Researcher: How does the starting design, an 80-residue minibinder, sit on the alpha subunit of ADP-forming succinate–CoA ligase from Mycobacterium tuberculosis?

Target: MTHMSIFLSRDNKVIVQGITGSEATVHTARMLRAGTQIVGGVNARKAGTTVTHEDKGGRLIKLPVFGSVAEAMEKTGADVSIIFVPPTFAKDAIIEAIDAEIPLLVVITEGIPVQDTAYAWAYNLEAGHKTRIIGPNCPGIISPGQSLAGITPANITGPGPIGLVSKSGTLTYQMMFELRDLGFSTAIGIGGDPVIGTTHIDAIEAFERDPDTKLIVMIGEIGGDAEERAADFIKTNVSKPVVGYVAGFTAPEGKTMGHAGAIVSGSSGTAAAKQEALEAAGVKVGKTPSATAALAREILLSL

Starting design: MKKLNKEEFVKKLKKYRDKLVKEGKELSFRGLERFLYKHYPGFDIPGDKIIDAIKLLEEINSGDYKIETLEKLYDKIFEK

The predicted pose of the binder on its target:
Amino acid sequence: MTHMSIFLSRDNKVIVQGITGSEATVHTARMLRAGTQIVGGVNARKAGTTVTHEDKGGRLIKLPVFGSVAEAMEKTGADVSIIFVPPTFAKDAIIEAIDAEIPLLVVITEGIPVQDTAYAWAYNLEAGHKTRIIGPNCPGIISPGQSLAGITPANITGPGPIGLVSKSGTLTYQMMFELRDLGFSTAIGIGGDPVIGTTHIDAIEAFERDPDTKLIVMIGEIGGDAEERAADFIKTNVSKPVVGYVAGFTAPEGKTMGHAGAIVSGSSGTAAAKQEALEAAGVKVGKTPSATAALAREILLSL
Amino acid sequence: MKKLNKEEFVKKLKKYRDKLVKEGKELSFRGLERFLYKHYPGFDIPGDKIIDAIKLLEEINSGDYKIETLEKLYDKIFEK
Repeated sequence: MTHMSIFLSRDNKVIVQGITGSEATVHTARMLRAGTQIVGGVNARKAGTTVTHEDKGGRLIKLPVFGSVAEAMEKTGADVSIIFVPPTFAKDAIIEAIDAEIPLLVVITEGIPVQDTAYAWAYNLEAGHKTRIIGPNCPGIISPGQSLAGITPANITGPGPIGLVSKSGTLTYQMMFELRDLGFSTAIGIGGDPVIGTTHIDAIEAFERDPDTKLIVMIGEIGGDAEERAADFIKTNVSKPVVGYVAGFTAPEGKTMGHAGAIVSGSSGTAAAKQEALEAAGVKVGKTPSATAALAREILLSL
Repeated sequence: MKKLNKEEFVKKLKKYRDKLVKEGKELSFRGLERFLYKHYPGFDIPGDKIIDAIKLLEEINSGDYKIETLEKLYDKIFEK
């Protein structure tokens, strides 16, 4: 029986769009070391070539480069694609994956114009929403011990019963490290861009259904109303304990001390409103990343 | 590519950070990983050092950072 996780498991076959690029080279190597079943990549200009990497055991492997996502899927059975192409090419790469009906698409690329992501997401809906899109501008997804489709450092994780979904970047890594002994079923970074393909609600709904997830950690940020909408969903649809933290848009560290804290972080009221909405829905909200991790630990160990 | 010693690391990382700041950007953890992969192919920051590295990057991105913070980053990352 395959170990249960959400969206990404050991059985998924992953391709890398833009596999020949410098950033993709870095993270293809890291995903392979994390155990990801990478079966090839896509670059139309370099179709028919290979890229050389080391597998988890240190052996040299050659990964085929295909001309399209559709060709890669046909030849390998890939069901996950991860995009590392530069922002100016990202819309076309996303549309290609949607047209190929890849079941899961992880978009790492930062700096994609909002109109391009809005277009591509609408295109996906019009095409029947056959592709789940994580991102853009995200660390991706890891199911520790099974697969990594992203840039999250695997060495701060471990397998276990915590489902984690976060909008934040490196603050998430602190909580993951502090909870790594208890471990995660899946950890998802959904991205910090204004338009994203997978939301807190999407991940939480999947974690609620996942028998291996016993506690959900959600990390939000100021801006928009995503966390307030997630609170409404949790209140009526989630039976598992949820622990949350809301990160603020802050001025650079050291610049916010004293009276100017509220003015410099003028969105702190938004963080407070989000925290209040989450608490009203039964979410235990931590005041710091470490306090949030401690809350999650306490609750999990009491189950 | 030749691995950098500590002095070369500090000099090149400072140059990279200063370029980013001039462009209105910060030296992010993702940026540090990119720098490390360029100069130390195949190197991953040990998991127990990642949080320390992130905290040092926060200091490095402040307006009052000191060159010694870059030296600390090297020491922390490459410490056994």

Modeller: All structures and outcomes here are computed predictions, untested by experiment. On the binder's second helix, Phe29 rests against target Tyr173 and Tyr37 against target Val26. Binder Arg30 and Arg34 pair with target Glu23, and binder Glu33 with the target's own Arg30. In the following loop, Asp44 pairs with target Arg30 and Arg33, while Ile45 makes a backbone hydrogen bond to target Asn155. The third helix lays Asp48, Ile50, Ile51 and Ile54 across target Pro153, Ile156, Thr170, Tyr173, Gln174 and Phe177. Each mutant is built on the reference, the best design so far, and compared with it.

Researcher: Binder Arg30 forms a salt bridge with target Glu23 and leans on Ile151. What does R30A do?

Modeller: It is predicted to be harmful. Alanine makes no lasting contact, and binder Phe29 moves from target Tyr173 to Pro153. The site probably needs arginine's reach, its charge or both.

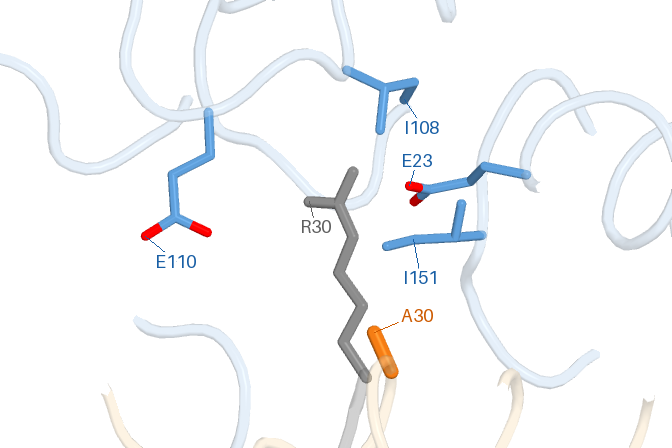
R30A with target Glu23, Ile108, Glu110 and Ile151, showing the old side chain in gray, the new in orange and target residues in blue. Throughout, dashed lines are the polar contacts of just the one model drawn; the description keeps to bonds found in a majority of the models.

Researcher: And R30P together with I51A, where the isoleucine touches target Gln174 and Phe177?

Modeller: That pair is predicted to be very harmful, and the binder cannot be placed reliably. Proline may distort the helix, and alanine removes nonpolar surface, but their shares of the damage are unknown.

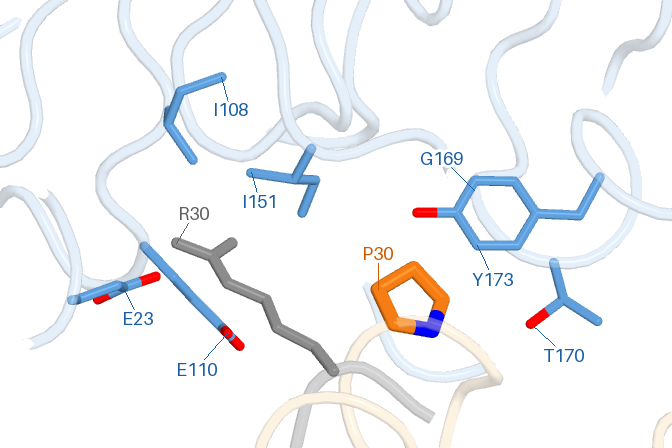
R30P with target residues including Glu23, Ile151 and Tyr173.

Researcher: Binder Ile54 lies against target Thr170 and Tyr173. How does I54H fare?

Modeller: The prediction is that it is harmful. Histidine keeps Thr170 but loses Tyr173, suggesting that a flat, polar ring fits here less well than a branched hydrocarbon.

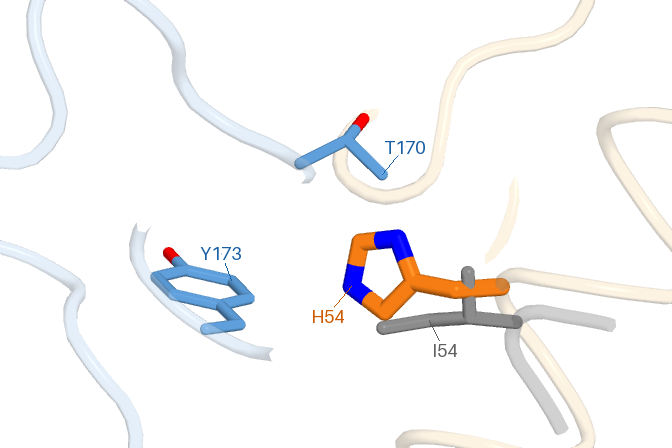
I54H with target Thr170 and Tyr173.

Researcher: What about F29Y with E33D, at the positions meeting target Tyr173 and Arg30?

Modeller: Together they are predicted to be very helpful, and this mutant becomes the reference. Both residues keep the same partners, so the contacts don't explain the gain. The shorter aspartate might hold its salt bridge more rigidly, or the tyrosine hydroxyl might suit a partly exposed site. Neither substitution can be credited alone.

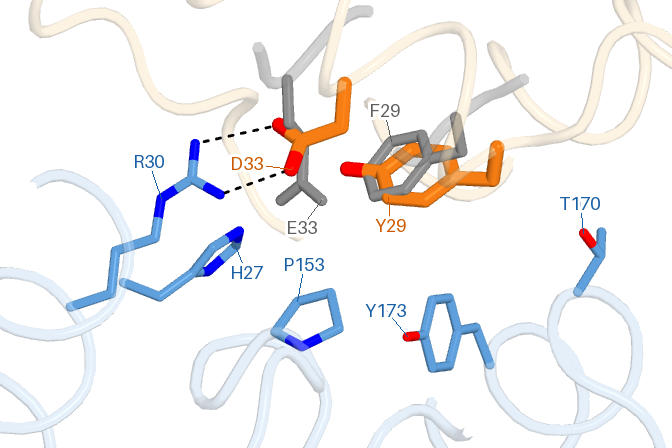
F29Y and E33D with target residues including Arg30, Pro153 and Tyr173.

Researcher: Binder Asp33 now pairs with target Arg30, while Gly47, in the binder's third helix, grazes target Asn155, Ile156 and Phe177. What happens with D33K and G47I?

Modeller: This mutant is predicted to be severely harmful. No dependable binding arrangement emerges. Lysine could repel the target arginine, and isoleucine could crowd a spot where glycine fits; either might be enough.

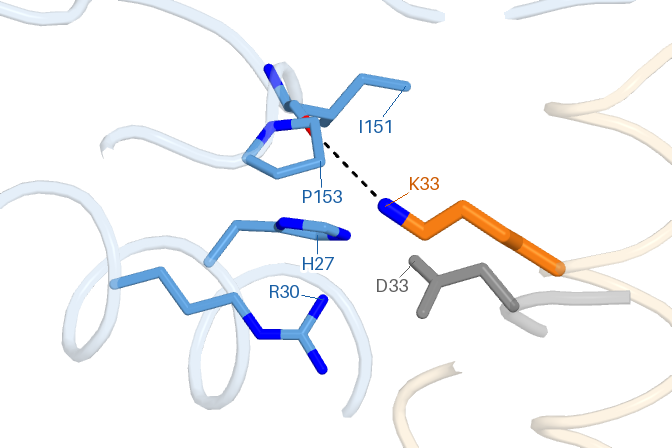
D33K with target His27, Arg30, Ile151 and Pro153.

Researcher: Gly31, in the binder's second helix, has no stable target partner. What of G31R?

Modeller: It is predicted to be harmless, with no real gain, and is not kept. The arginine forms a salt bridge with target Glu110, but the cost of ordering and desolvating a long side chain may cancel the benefit.

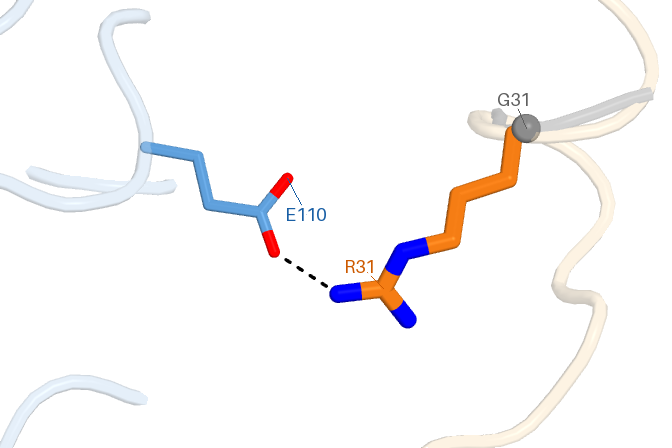
G31R with target Glu110.

Researcher: D44N alters the loop aspartate that bridges target Arg30 and Arg33. What follows?

Modeller: A harmful effect is predicted. Asparagine hydrogen-bonds to target Arg30, but both salt bridges go. Since the shape hardly changes, the lost charge is the likely cause.

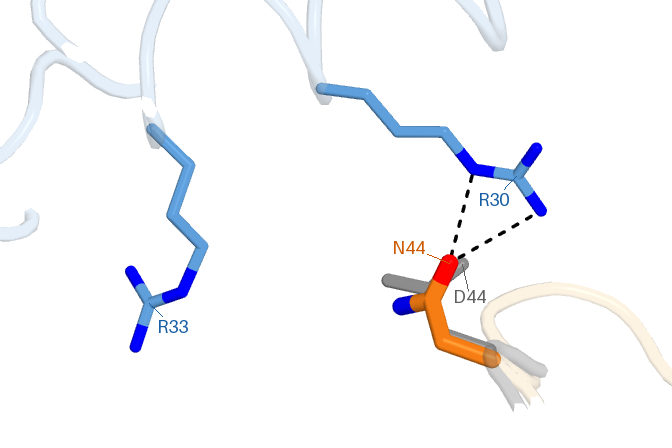
D44N with target Arg30 and Arg33.

Researcher: Suppose D33M and Y37S come together, changing the partners of target Arg30 and Val26?

Modeller: The combination is predicted to be very harmful. Serine still touches Val26, while methionine only brushes the target arginine. Losing the charge pair is a plausible reason, though removing the aromatic ring may also matter.

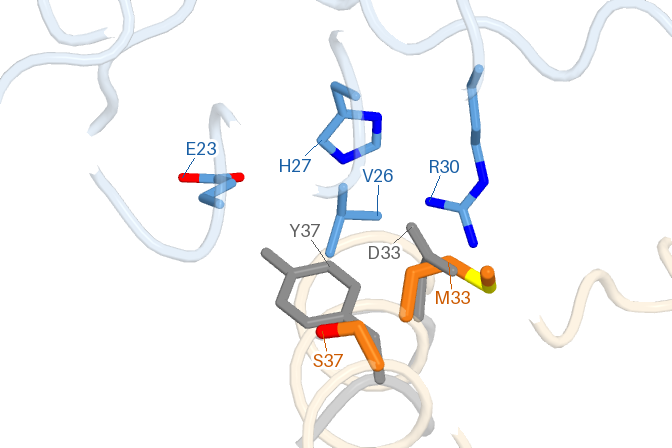
Y37S and D33M with target Glu23, Val26, His27 and Arg30.

Researcher: In this reference, binder Arg34 pairs with target Glu23 and Glu110, and Ile60 in the third helix has no regular target contact. How about R34M with I60V?

Modeller: They are predicted to be harmless, leaving things about level, so the reference stays. Methionine lies against target Glu23, Val26 and His27, the valine finds no partner, and binder Ile51 picks up target Tyr173. The new packing may offset the lost salt bridges.

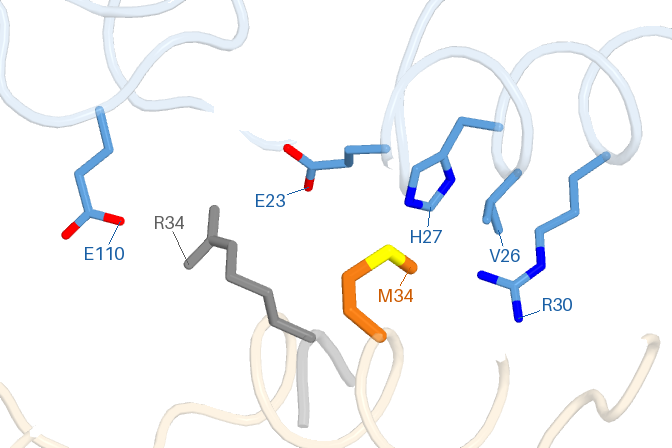
R34M with target Glu23, Val26, His27, Arg30 and Glu110.

Researcher: What does I51L do at the position facing target Gln174 and Phe177?

Modeller: This substitution is predicted to be harmless but no advance, and is set aside. Leucine holds both contacts, presumably because it is similarly sized and nonpolar. Elsewhere, binder Tyr29 gains target Pro153, and binder Asp48 leaves target Phe177.

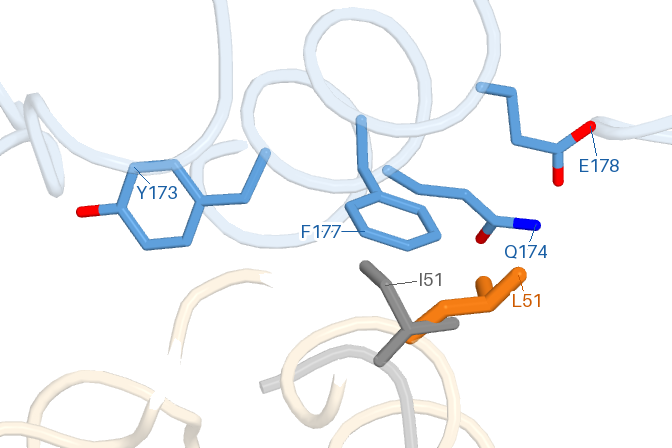
I51L with target Tyr173, Gln174, Phe177 and Glu178.

Researcher: Binder Glu26 sits in a loop with no persistent target contact, and Glu58 in the third helix just reaches target Leu171. What comes of E26P plus E58N?

Modeller: Little changes overall: the pair is predicted to be harmless and is not carried forward. Neither new residue engages the target steadily, although the binder shifts and its Asp48 loses target Phe177. Both positions seem peripheral.

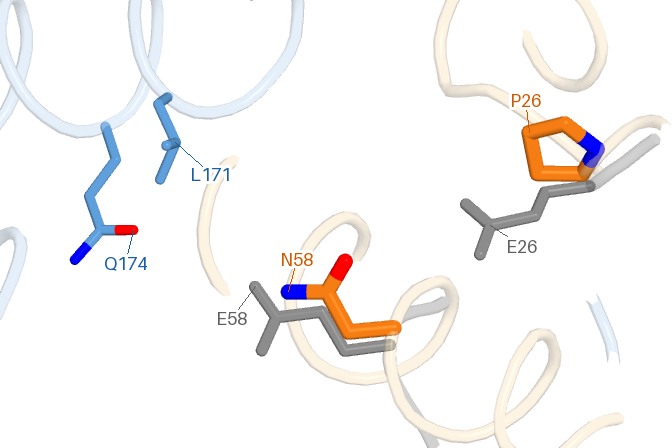
E26P and E58N with target Leu171 and Gln174.

Researcher: The binder's loop residue Phe43 skims target Arg30. What is the result of F43L?

Modeller: It is predicted to be helpful, and joins F29Y and E33D in the reference. Leucine has no steady target contact itself. Binder Ile51 gains target Tyr173, while binder Asp44 loses both salt bridges. The loop may settle differently, but the contacts don't fully explain the gain. Those bridges appear dispensable here, so their loss may not be the whole story behind D44N either.

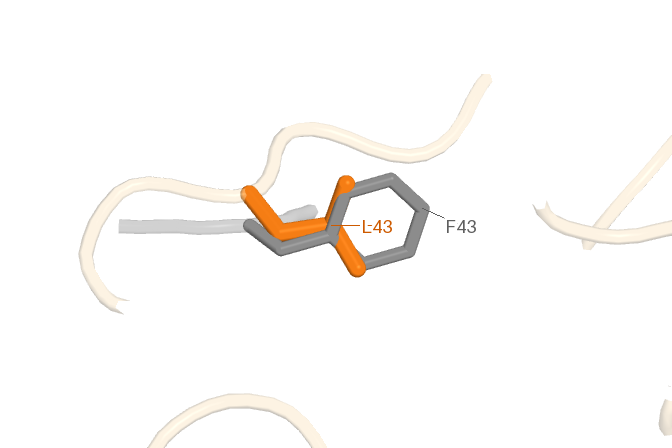
F43L, with no target residue near enough to be drawn.

Researcher: Back at binder Ile54, against target Thr170 and Tyr173, what about I54Q?

Modeller: Glutamine is predicted to be harmful. It keeps both contacts and even adds a hydrogen bond to the Thr170 backbone. Taken with histidine, this suggests that burying a polar group here costs more than it returns.

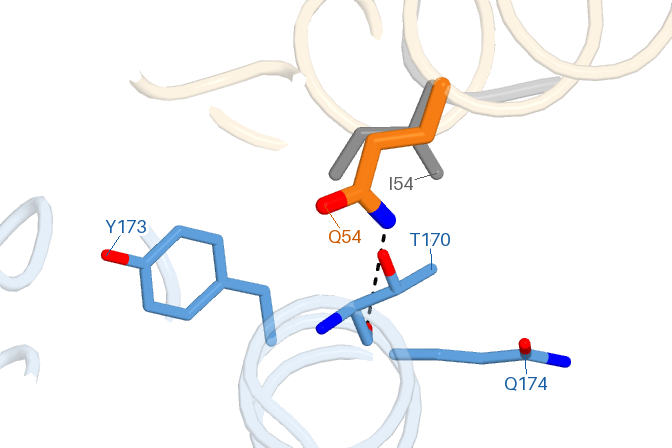
I54Q with target Thr170, Tyr173 and Gln174.

Researcher: Binder Arg34 now bridges only to target Glu110. How does R34L compare?

Modeller: That mutant is predicted to be harmful. Leucine gives up the salt bridge and rests on target Glu23 alone. Methionine also lacks the charge but reaches more of the target, so leucine may simply compensate less. The comparison is loose, because R34M comes with I60V on an earlier reference.

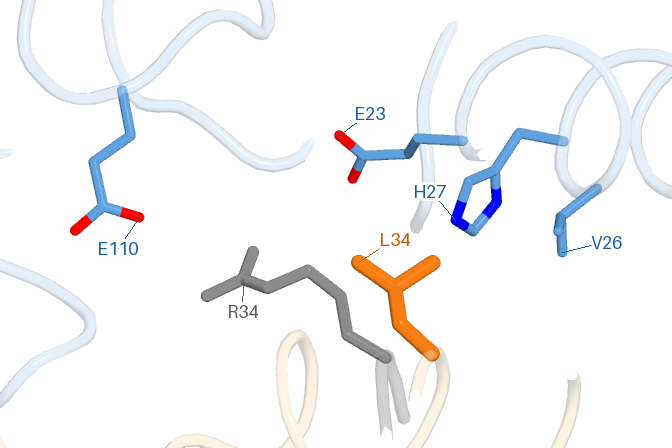
R34L with target Glu23, Val26, His27 and Glu110.

Researcher: E58K reverses the charge on the residue that grazes target Leu171. Does it matter?

Modeller: The reversal is predicted to be harmless, essentially neutral, and is not adopted. Lysine finds no lasting partner, which fits a position at the edge of the interface.

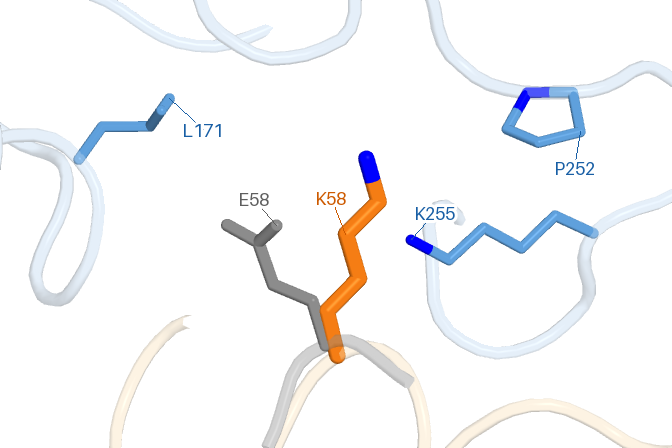
E58K with target Leu171, Pro252 and Lys255.

Researcher: And D33Q by itself, replacing the aspartate paired with target Arg30?

Modeller: It is predicted to be very harmful. The salt bridge disappears, and glutamine only brushes target Ile151, Pro153 and Tyr173. Binder Tyr37 gains contacts with target His27 and Arg30, including a hydrogen bond to the latter, while binder Ile51 loses target Tyr173. As a lone substitution, this is the clearest sign that binder position 33 needs a negative charge.

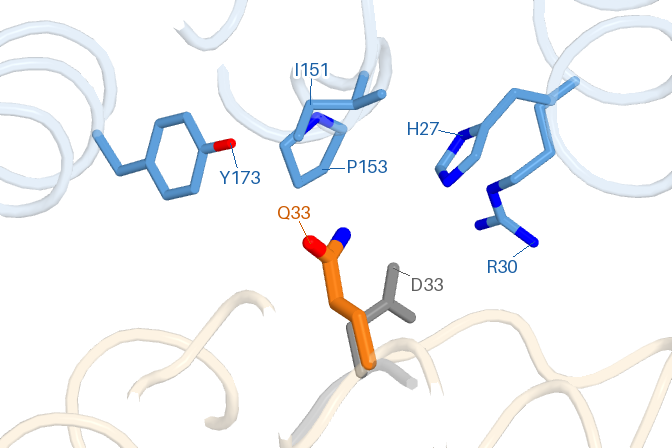
D33Q with target His27, Arg30, Ile151, Pro153 and Tyr173.

Researcher: Which design comes out best overall?

Modeller: The one carrying F29Y, E33D and F43L. It is predicted to be far better than the starting design, and its interface is modelled with confidence.

Final design: MKKLNKEEFVKKLKKYRDKLVKEGKELSYRGLDRFLYKHYPGLDIPGDKIIDAIKLLEEINSGDYKIETLEKLYDKIFEK

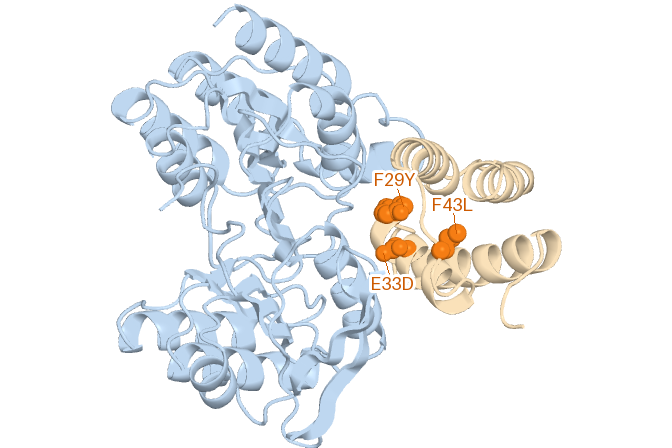
The final complex, with the target in pale blue, the binder in pale orange and the side chains from F29Y, E33D and F43L as orange spheres.

Researcher: What does this target want from a binder?

Modeller: The predictions most clearly favor an acidic residue at binder position 33, facing target Arg30. The best version is aspartate, accompanied by Tyr29 against target Tyr173. They also favor arginine at binder position 30, which in the final design touches target Ile151 and hydrogen-bonds to the Ile108 backbone. Binder position 34 suits arginine, pairing with target Glu110, or perhaps methionine, while binder Tyr37 covers target Val26.

On the binder's third helix, they favor nonpolar side chains: isoleucine or leucine at 51 against target Gln174 and Phe177, and isoleucine at 54 against target Thr170 and Tyr173. In the binder's loop, leucine is preferred to phenylalanine at 43, and aspartate to asparagine at 44. Binder Ile45, Asp48 and Ile50 also make contacts, but no mutant probes them.

The things to avoid in the binder are a neutral or positive residue at 33, alanine and probably proline at 30, leucine at 34, and polar residues at 54, even one that adds a hydrogen bond.